Substitutions in a minibinder against a VapC family toxin

The target, a type II toxin-antitoxin system VapC family toxin from Cytophagales: MGTAYLLDTNAISKGLRGLFSEDGLAFFRSVVDTEANFSVITRIELLGFNPEDSKTEQTFQLFISEGYEYELTEEIVQATINLRKTVKIKLPDAIIAATALVHKMTLVSDNDTDFLRVPKLKYVNPARL

The starting binder, 82 residues long: RRRSRARETRTIRIYRGLYEKEPALREARDRLYRLLGLSDDDFDAVMFSPHGRSALFALAAAAPGGREALEAFLEFYRALYA

Structure prediction before any mutation:
Amino acid sequence: MGTAYLLDTNAISKGLRGLFSEDGLAFFRSVVDTEANFSVITRIELLGFNPEDSKTEQTFQLFISEGYEYELTEEIVQATINLRKTVKIKLPDAIIAATALVHKMTLVSDNDTDFLRVPKLKYVNPARL
Amino acid sequence: RRRSRARETRTIRIYRGLYEKEPALREARDRLYRLLGLSDDDFDAVMFSPHGRSALFALAAAAPGGREALEAFLEFYRALYA
């Protein structure tokens, strides 16, 4: 694949838990194997979840250790501010969308409702494959 | 520090790391691939192929010994994803 992808929190959780169809899982794994990009917001959301299951937490920690984390830079902050002026979108999702826009990545997510409304955002939902 | 294994993708590294931390899952995986007659590496190649779950199911359904391979298949995926 010549396209760079940014994985959002729910896409990672579902992909690691096998909650996509086989076609969706194959796409998710191909992205992970090429380059597993995620926002610092996604690390906070994945590891801030309070699971009763140590296996789930260990899986998320292993993913984080293997991937590439994008920090919240000033450029992303400004893009987030501008996005929220024009799109009704919750702050964590706005930061993730802005990260994808600034770094020219295609966002991988299952949140069609919010992300399809973001102008210029390239978007793939593994659940729709 | 893990030694590199041939054909080890990032996905394979994540799950092999999980098996090291979760002995019951490792045991379920090892039982399954042995019943299927696969090596460790061939199991991962099949499992993480585009239709890996279906391929492992088909291998388990065709395996000698009847239901034992199918029970191991179900036990492994329950342990992995539950």

The site was mostly helical. The binder's first helix laid I14 against target L62, F63 and E66, while binder R10, T11 and R13 made polar contacts around the target's acidic D33 and E66. Binder R53 and S54, in the fourth helix, hydrogen-bonded to target E22, and the binder's C-terminal end met target R17, G18, R29 and K55. All structures and binding effects here came from computational prediction, with nothing measured at the bench.

Each mutant was built on the best binder so far, called the reference, and compared with it. Substitutions always refer to the binder.

1. The predicted affinity of R13->M + L18->F came out far behind the reference. Binder R13 had formed a salt bridge with target E66, and binder L18 had rested against target K55. Methionine cannot supply that charge, which may have mattered, but the mutant could not be placed reliably on the target.

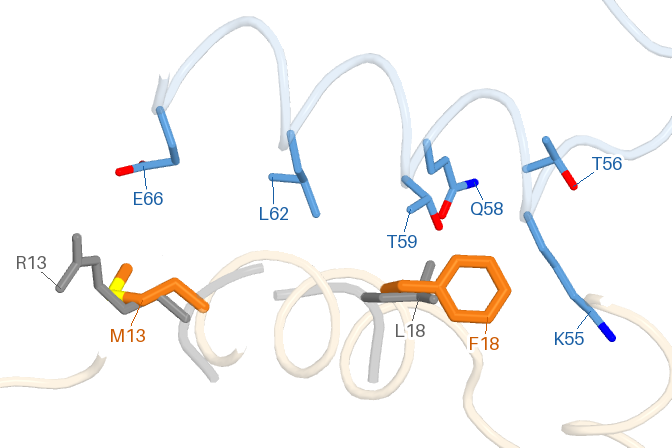
R13->M + L18->F near target K55, L62 and E66, with old side chains in gray, new ones in orange and target residues in blue. These views use one predicted model apiece and draw its polar contacts as dashes; the description keeps to bonds found in a majority of the models.

2. Take T11->I + Y81->V: it hurt predicted binding badly. Binder T11 had hydrogen-bonded to target D33, while binder Y81 had lain against target R17 and G18 and bonded to R29. No dependable complex emerged, possibly because both replacements lacked a hydroxyl and valine also lacked the ring's reach.

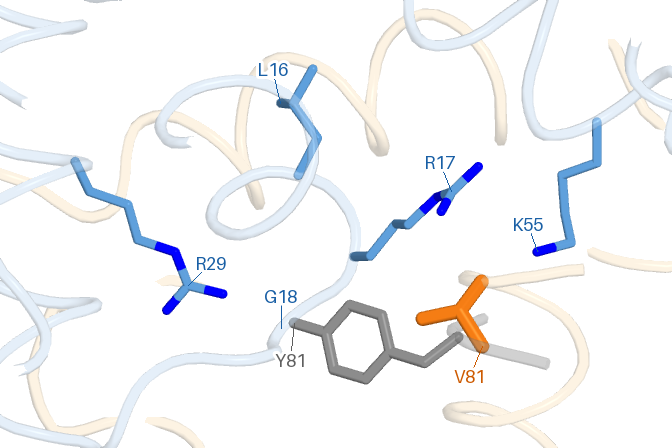
Y81->V, overlaid on the reference pose, with target R17, G18 and R29.

3. The computed verdict on G17->Y + E22->Y was strongly detrimental. Binder G17 had only grazed target L62, and binder E22 had leaned on target K55. Two large rings may have crowded this edge, though the binding geometry was too uncertain to tell.

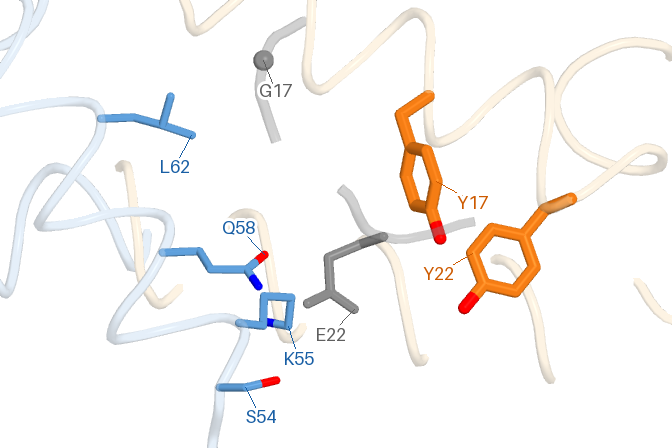
G17->Y + E22->Y, overlaid on the reference pose, with target K55, Q58 and L62.

4. With T11->S + I14->L + E22->N + Y81->L, modelled binding worsened sharply. All four original residues had touched the target, including binder I14 on the hydrophobic patch at target L62 and F63. Even conservative swaps alter branching and shape, but without a trustworthy structure the loss could not be traced to any one.

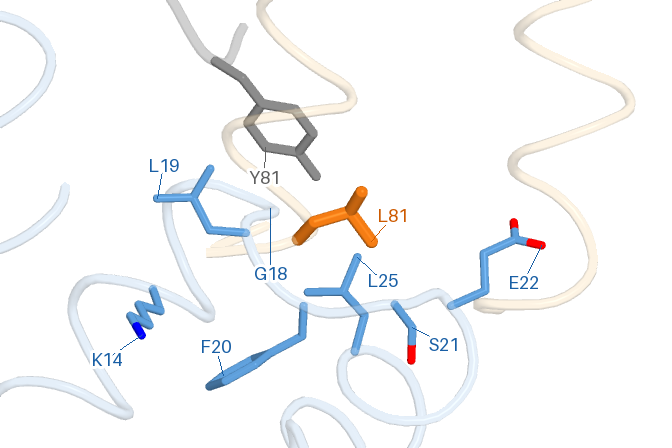
Y81->L, overlaid on the reference pose, with target G18, L19 and F20.

5. The predicted interaction between the target and T9->H + Y15->S + P50->M + H51->Y suffered greatly. Binder T9 had touched target D33, and binder Y15 had hydrogen-bonded to the backbone of target L16; the other two made only glancing contact. Serine was probably too short to keep that bond, although the new contacts remained unresolved.

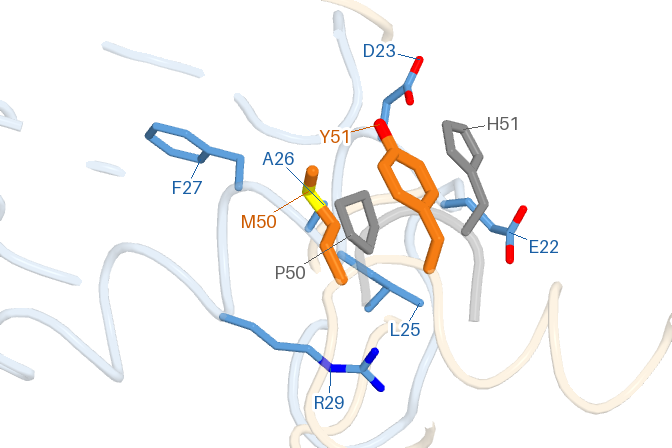
P50->M + H51->Y, overlaid on the reference pose, with target E22, D23 and A26.

6. The model suggested that G17->A + Y33->R + A45->D + H51->F left affinity about where it was. Binder A17 settled against target L62, and binder F51 against target E22 and D23, where their predecessors had hardly reached. Binder positions 33 and 45 had no lasting target contact either way. The extra packing brought no net gain, and none of these was kept.

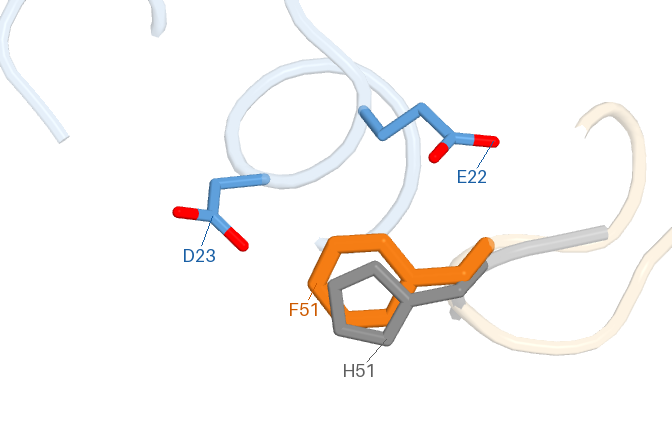
H51->F beside target E22 and D23.

7. Set against the reference, T9->K + S54->E fell far behind in expected affinity. Binder T9 had sat against target D33, and binder S54 had held target E22 through both backbone and side chain. The mutant had no clear placement, but putting one glutamate beside another plausibly caused repulsion.

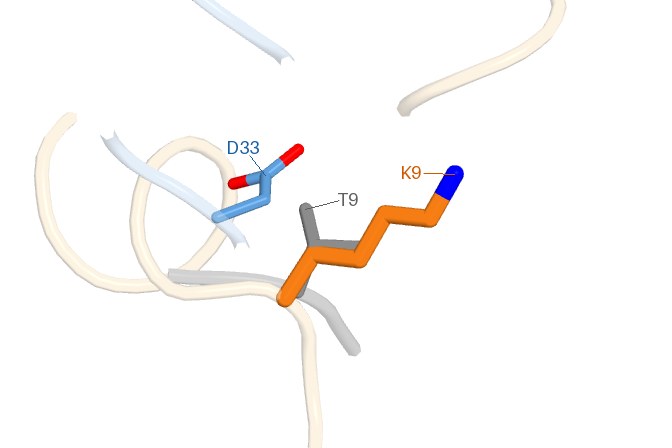
T9->K beside target D33.

8. Consider R10->F + R53->Y, which hurt predicted binding. Binder R10 had hydrogen-bonded to the backbone of target V32, D33 and E66. Phenylalanine packed against target V32, A36, F63, E66 and G67 and bonded to D33 through its own backbone, while binder R13 lost its packing on target E66. Binder Y53 kept the backbone bond to target E22. The wider hydrophobic contact apparently did not replace arginine's polar bonds.

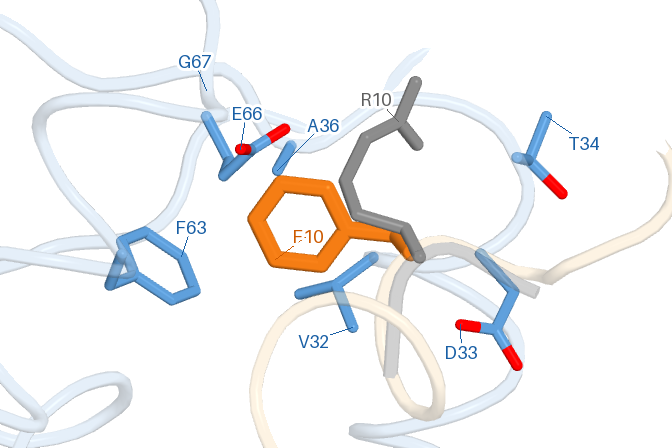
R10->F among target V32, A36, F63 and E66.

9. For L18->F + P50->Y + Y81->L + A82->R, the modelled verdict was heavily detrimental. Binder L18 and A82 had both contacted target K55, and binder Y81 had covered target R17 and G18. Arginine may have been unwelcome on this basic surface, but no credible arrangement emerged to check that.

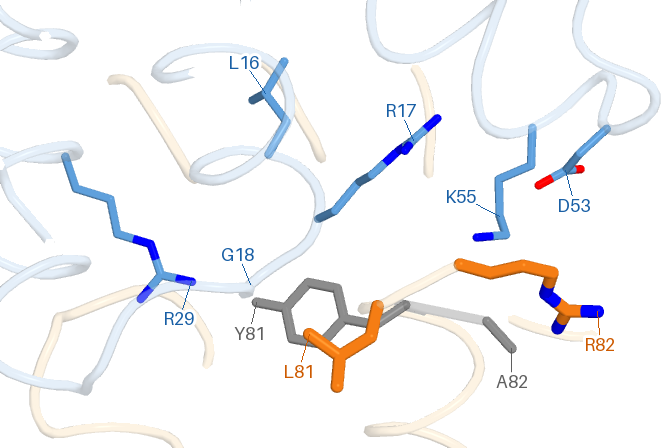
Y81->L + A82->R, overlaid on the reference pose, with target R17, G18 and K55.

10. Predicted binding with T11->K + G52->K worsened severely. Binder T11 had packed against target R29 while bonding to D33, and binder G52 had brushed target E22. Despite those nearby acids, the lysines gave no convincing complex, perhaps because neither position had room for a long side chain.

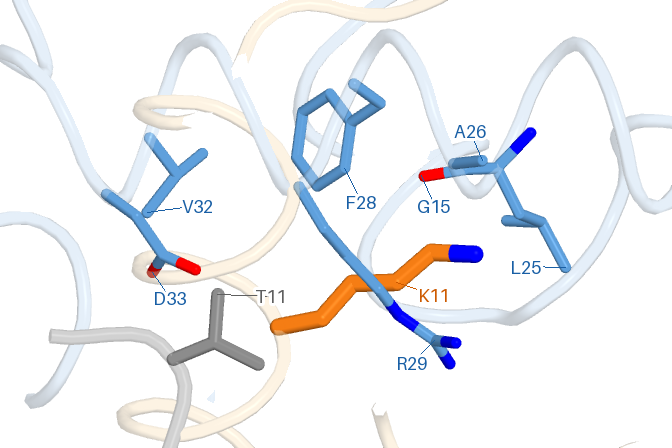
T11->K, overlaid on the reference pose, with target R29, V32 and D33.

11. The computed interaction of R10->F + G52->R with the target suffered badly. Phenylalanine removed the group that had bonded to the backbone of target V32, D33 and E66, and the mutant's position became uncertain. Since mutant 8 shared that substitution and lost less, bulk or charge at binder position 52 probably added to the damage.

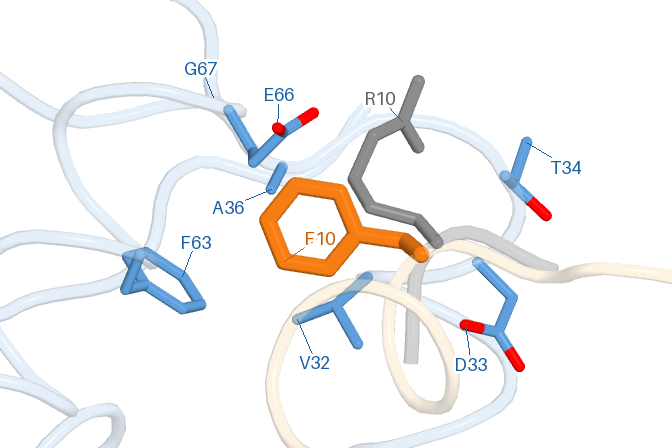
R10->F with target V32, D33 and E66.

12. The model suggested that K21->R + S49->G left affinity higher than before. Binder R21 lay against target Q58 and L62 as the lysine had, and binder position 49 had no stable contact in either form. New hydrogen bonds appeared elsewhere, from binder E22 to target Q58 and from the backbone of binder G52 to target E22. Glycine may have let its loop settle, though neither substitution was tested alone. This mutant became the reference.

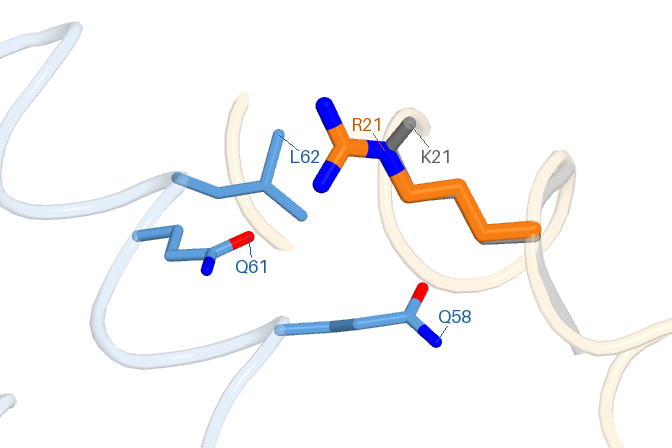
K21->R beside target Q58, Q61 and L62.

13. The predicted affinity of G52->Y + L80->N came out far behind the new reference. Binder G52 and L80 had made backbone hydrogen bonds to target E22 and K55, respectively. Such bonds depend on local shape, which either substitution could have disturbed; no reliable structure showed how.

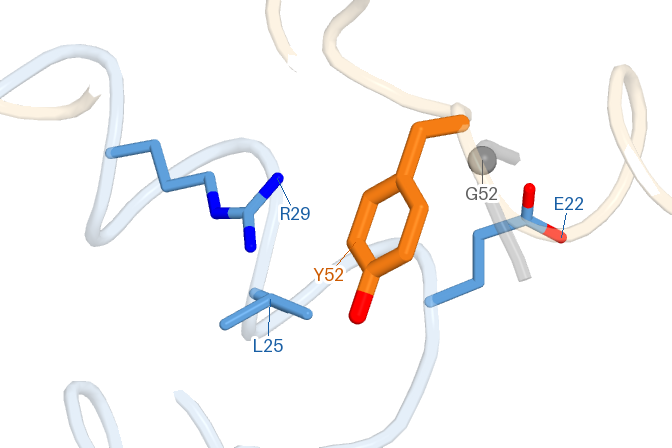
G52->Y near target E22, L25 and R29.

14. As for I14->V + R21->I, it greatly hurt modelled binding. Binder I14 had contacted target L62, F63 and E66, and binder R21 had reached target Q58 and L62. The binding mode was unclear, but shortening both side chains may have left target L62 poorly covered.

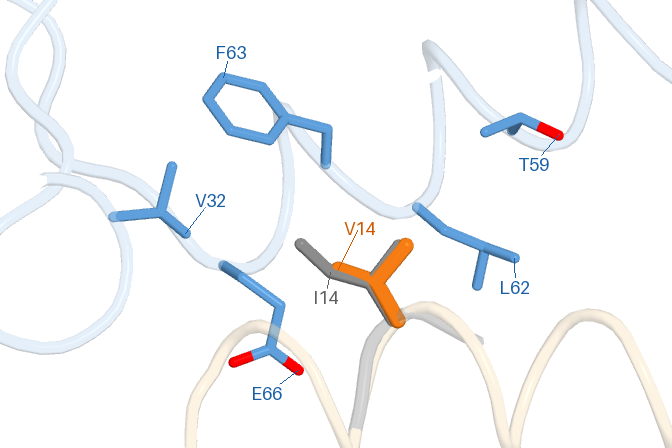
I14->V facing target L62, F63 and E66.

15. The predicted verdict on R21->T + E22->W + R53->K + Y81->E was strongly detrimental. Binder T21 traded packing for a hydrogen bond to target Q58, binder W22 lost its bond to that residue, and binder K53 kept its backbone bond. Binder E81 touched target L19 instead of R17 and G18. Target K55 lost its contacts with binder L18, A79 and L80, suggesting that the binder's C-terminal end had slipped.

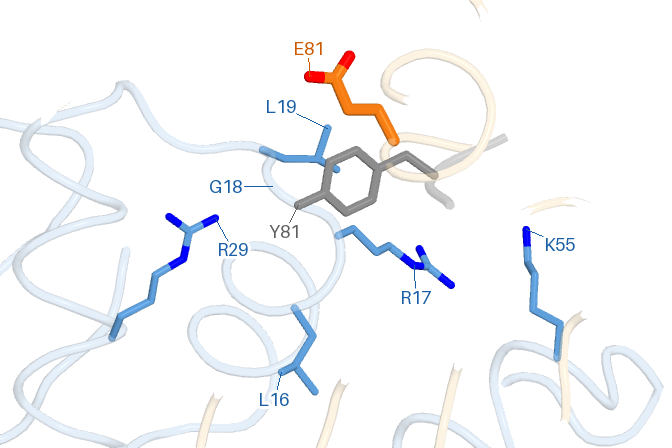
Y81->E with target R17, G18, L19 and K55.

16. With Y15->F + E27->R + L32->A + F57->E, predicted binding improved. Binder F15 packed against target L16, where tyrosine had bonded to the backbone, and the other three positions made no persistent target contact. The backbone of binder G49 gained a bond to target R29, while binder H51 and G52 lost contacts with target E22. A plain ring may suit that leucine better, but indirect effects of the other substitutions could not be excluded. This mutant became the reference.

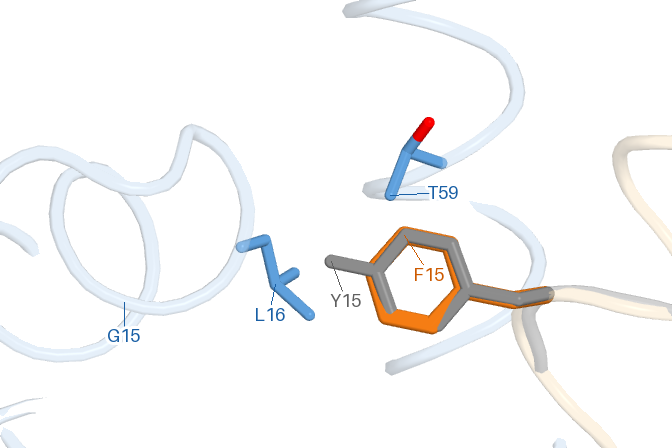
Y15->F beside target G15, L16 and T59.

17. The modelled interaction between the target and R10->F + Y81->F suffered heavily. Binder F81 kept the packing on target R17 and G18, while binder F10 again exchanged side-chain hydrogen bonds for hydrophobic contact. Binder R13, I14 and F15 lost packing on target E66, F63 and L16, respectively, which hinted that the ring at position 10 had displaced the first helix.

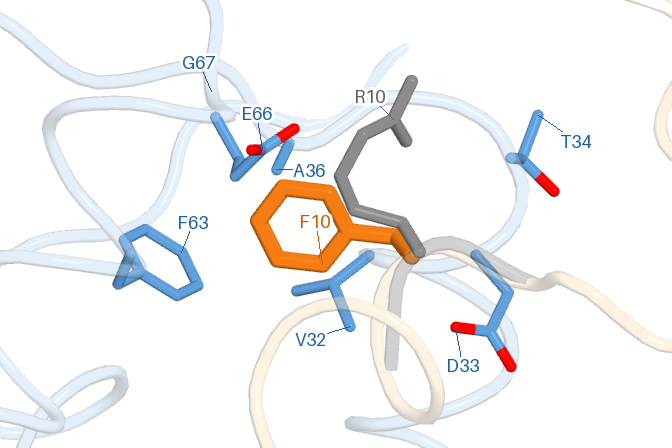
R10->F among target V32, F63, E66 and G67.

The best design was mutant 16, which carried Y15->F + K21->R + E27->R + L32->A + S49->G + F57->E. It had a confidently modelled interface and was predicted to bind far better than the start.

Its sequence: RRRSRARETRTIRIFRGLYEREPALRRARDRAYRLLGLSDDDFDAVMFGPHGRSALEALAAAAPGGREALEAFLEFYRALYA

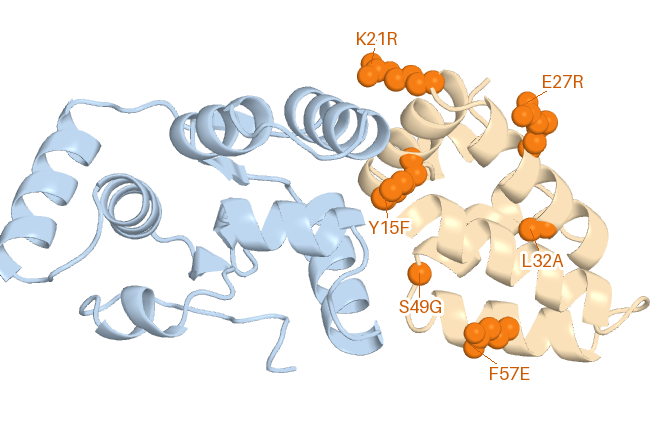
The final complex, with the target in pale blue, the binder in pale orange and side chains that differ from the start as orange spheres.

The predictions favored a binder whose first helix carried much of the interface: arginine at 10 for the target backbone, threonine at 11 for target D33, arginine at 13 for target E66, and isoleucine at 14 for target L62 and F63. The best combination also had phenylalanine at 15 against target L16, arginine at 21 and glutamate at 22 around target Q58, and glycine at 49. Small binder residues, G52 and S54, suited the approach to target E22, while binder Y81 covered target R17 and G18 and its neighbours' backbones held target K55.

They disfavored mutants with phenylalanine at binder position 10, bulk at 52, an acid at 54, or replacements at 11, 14, 22 or 81. Every mutant combined several substitutions, so these preferences are inferences, firmest where they recurred.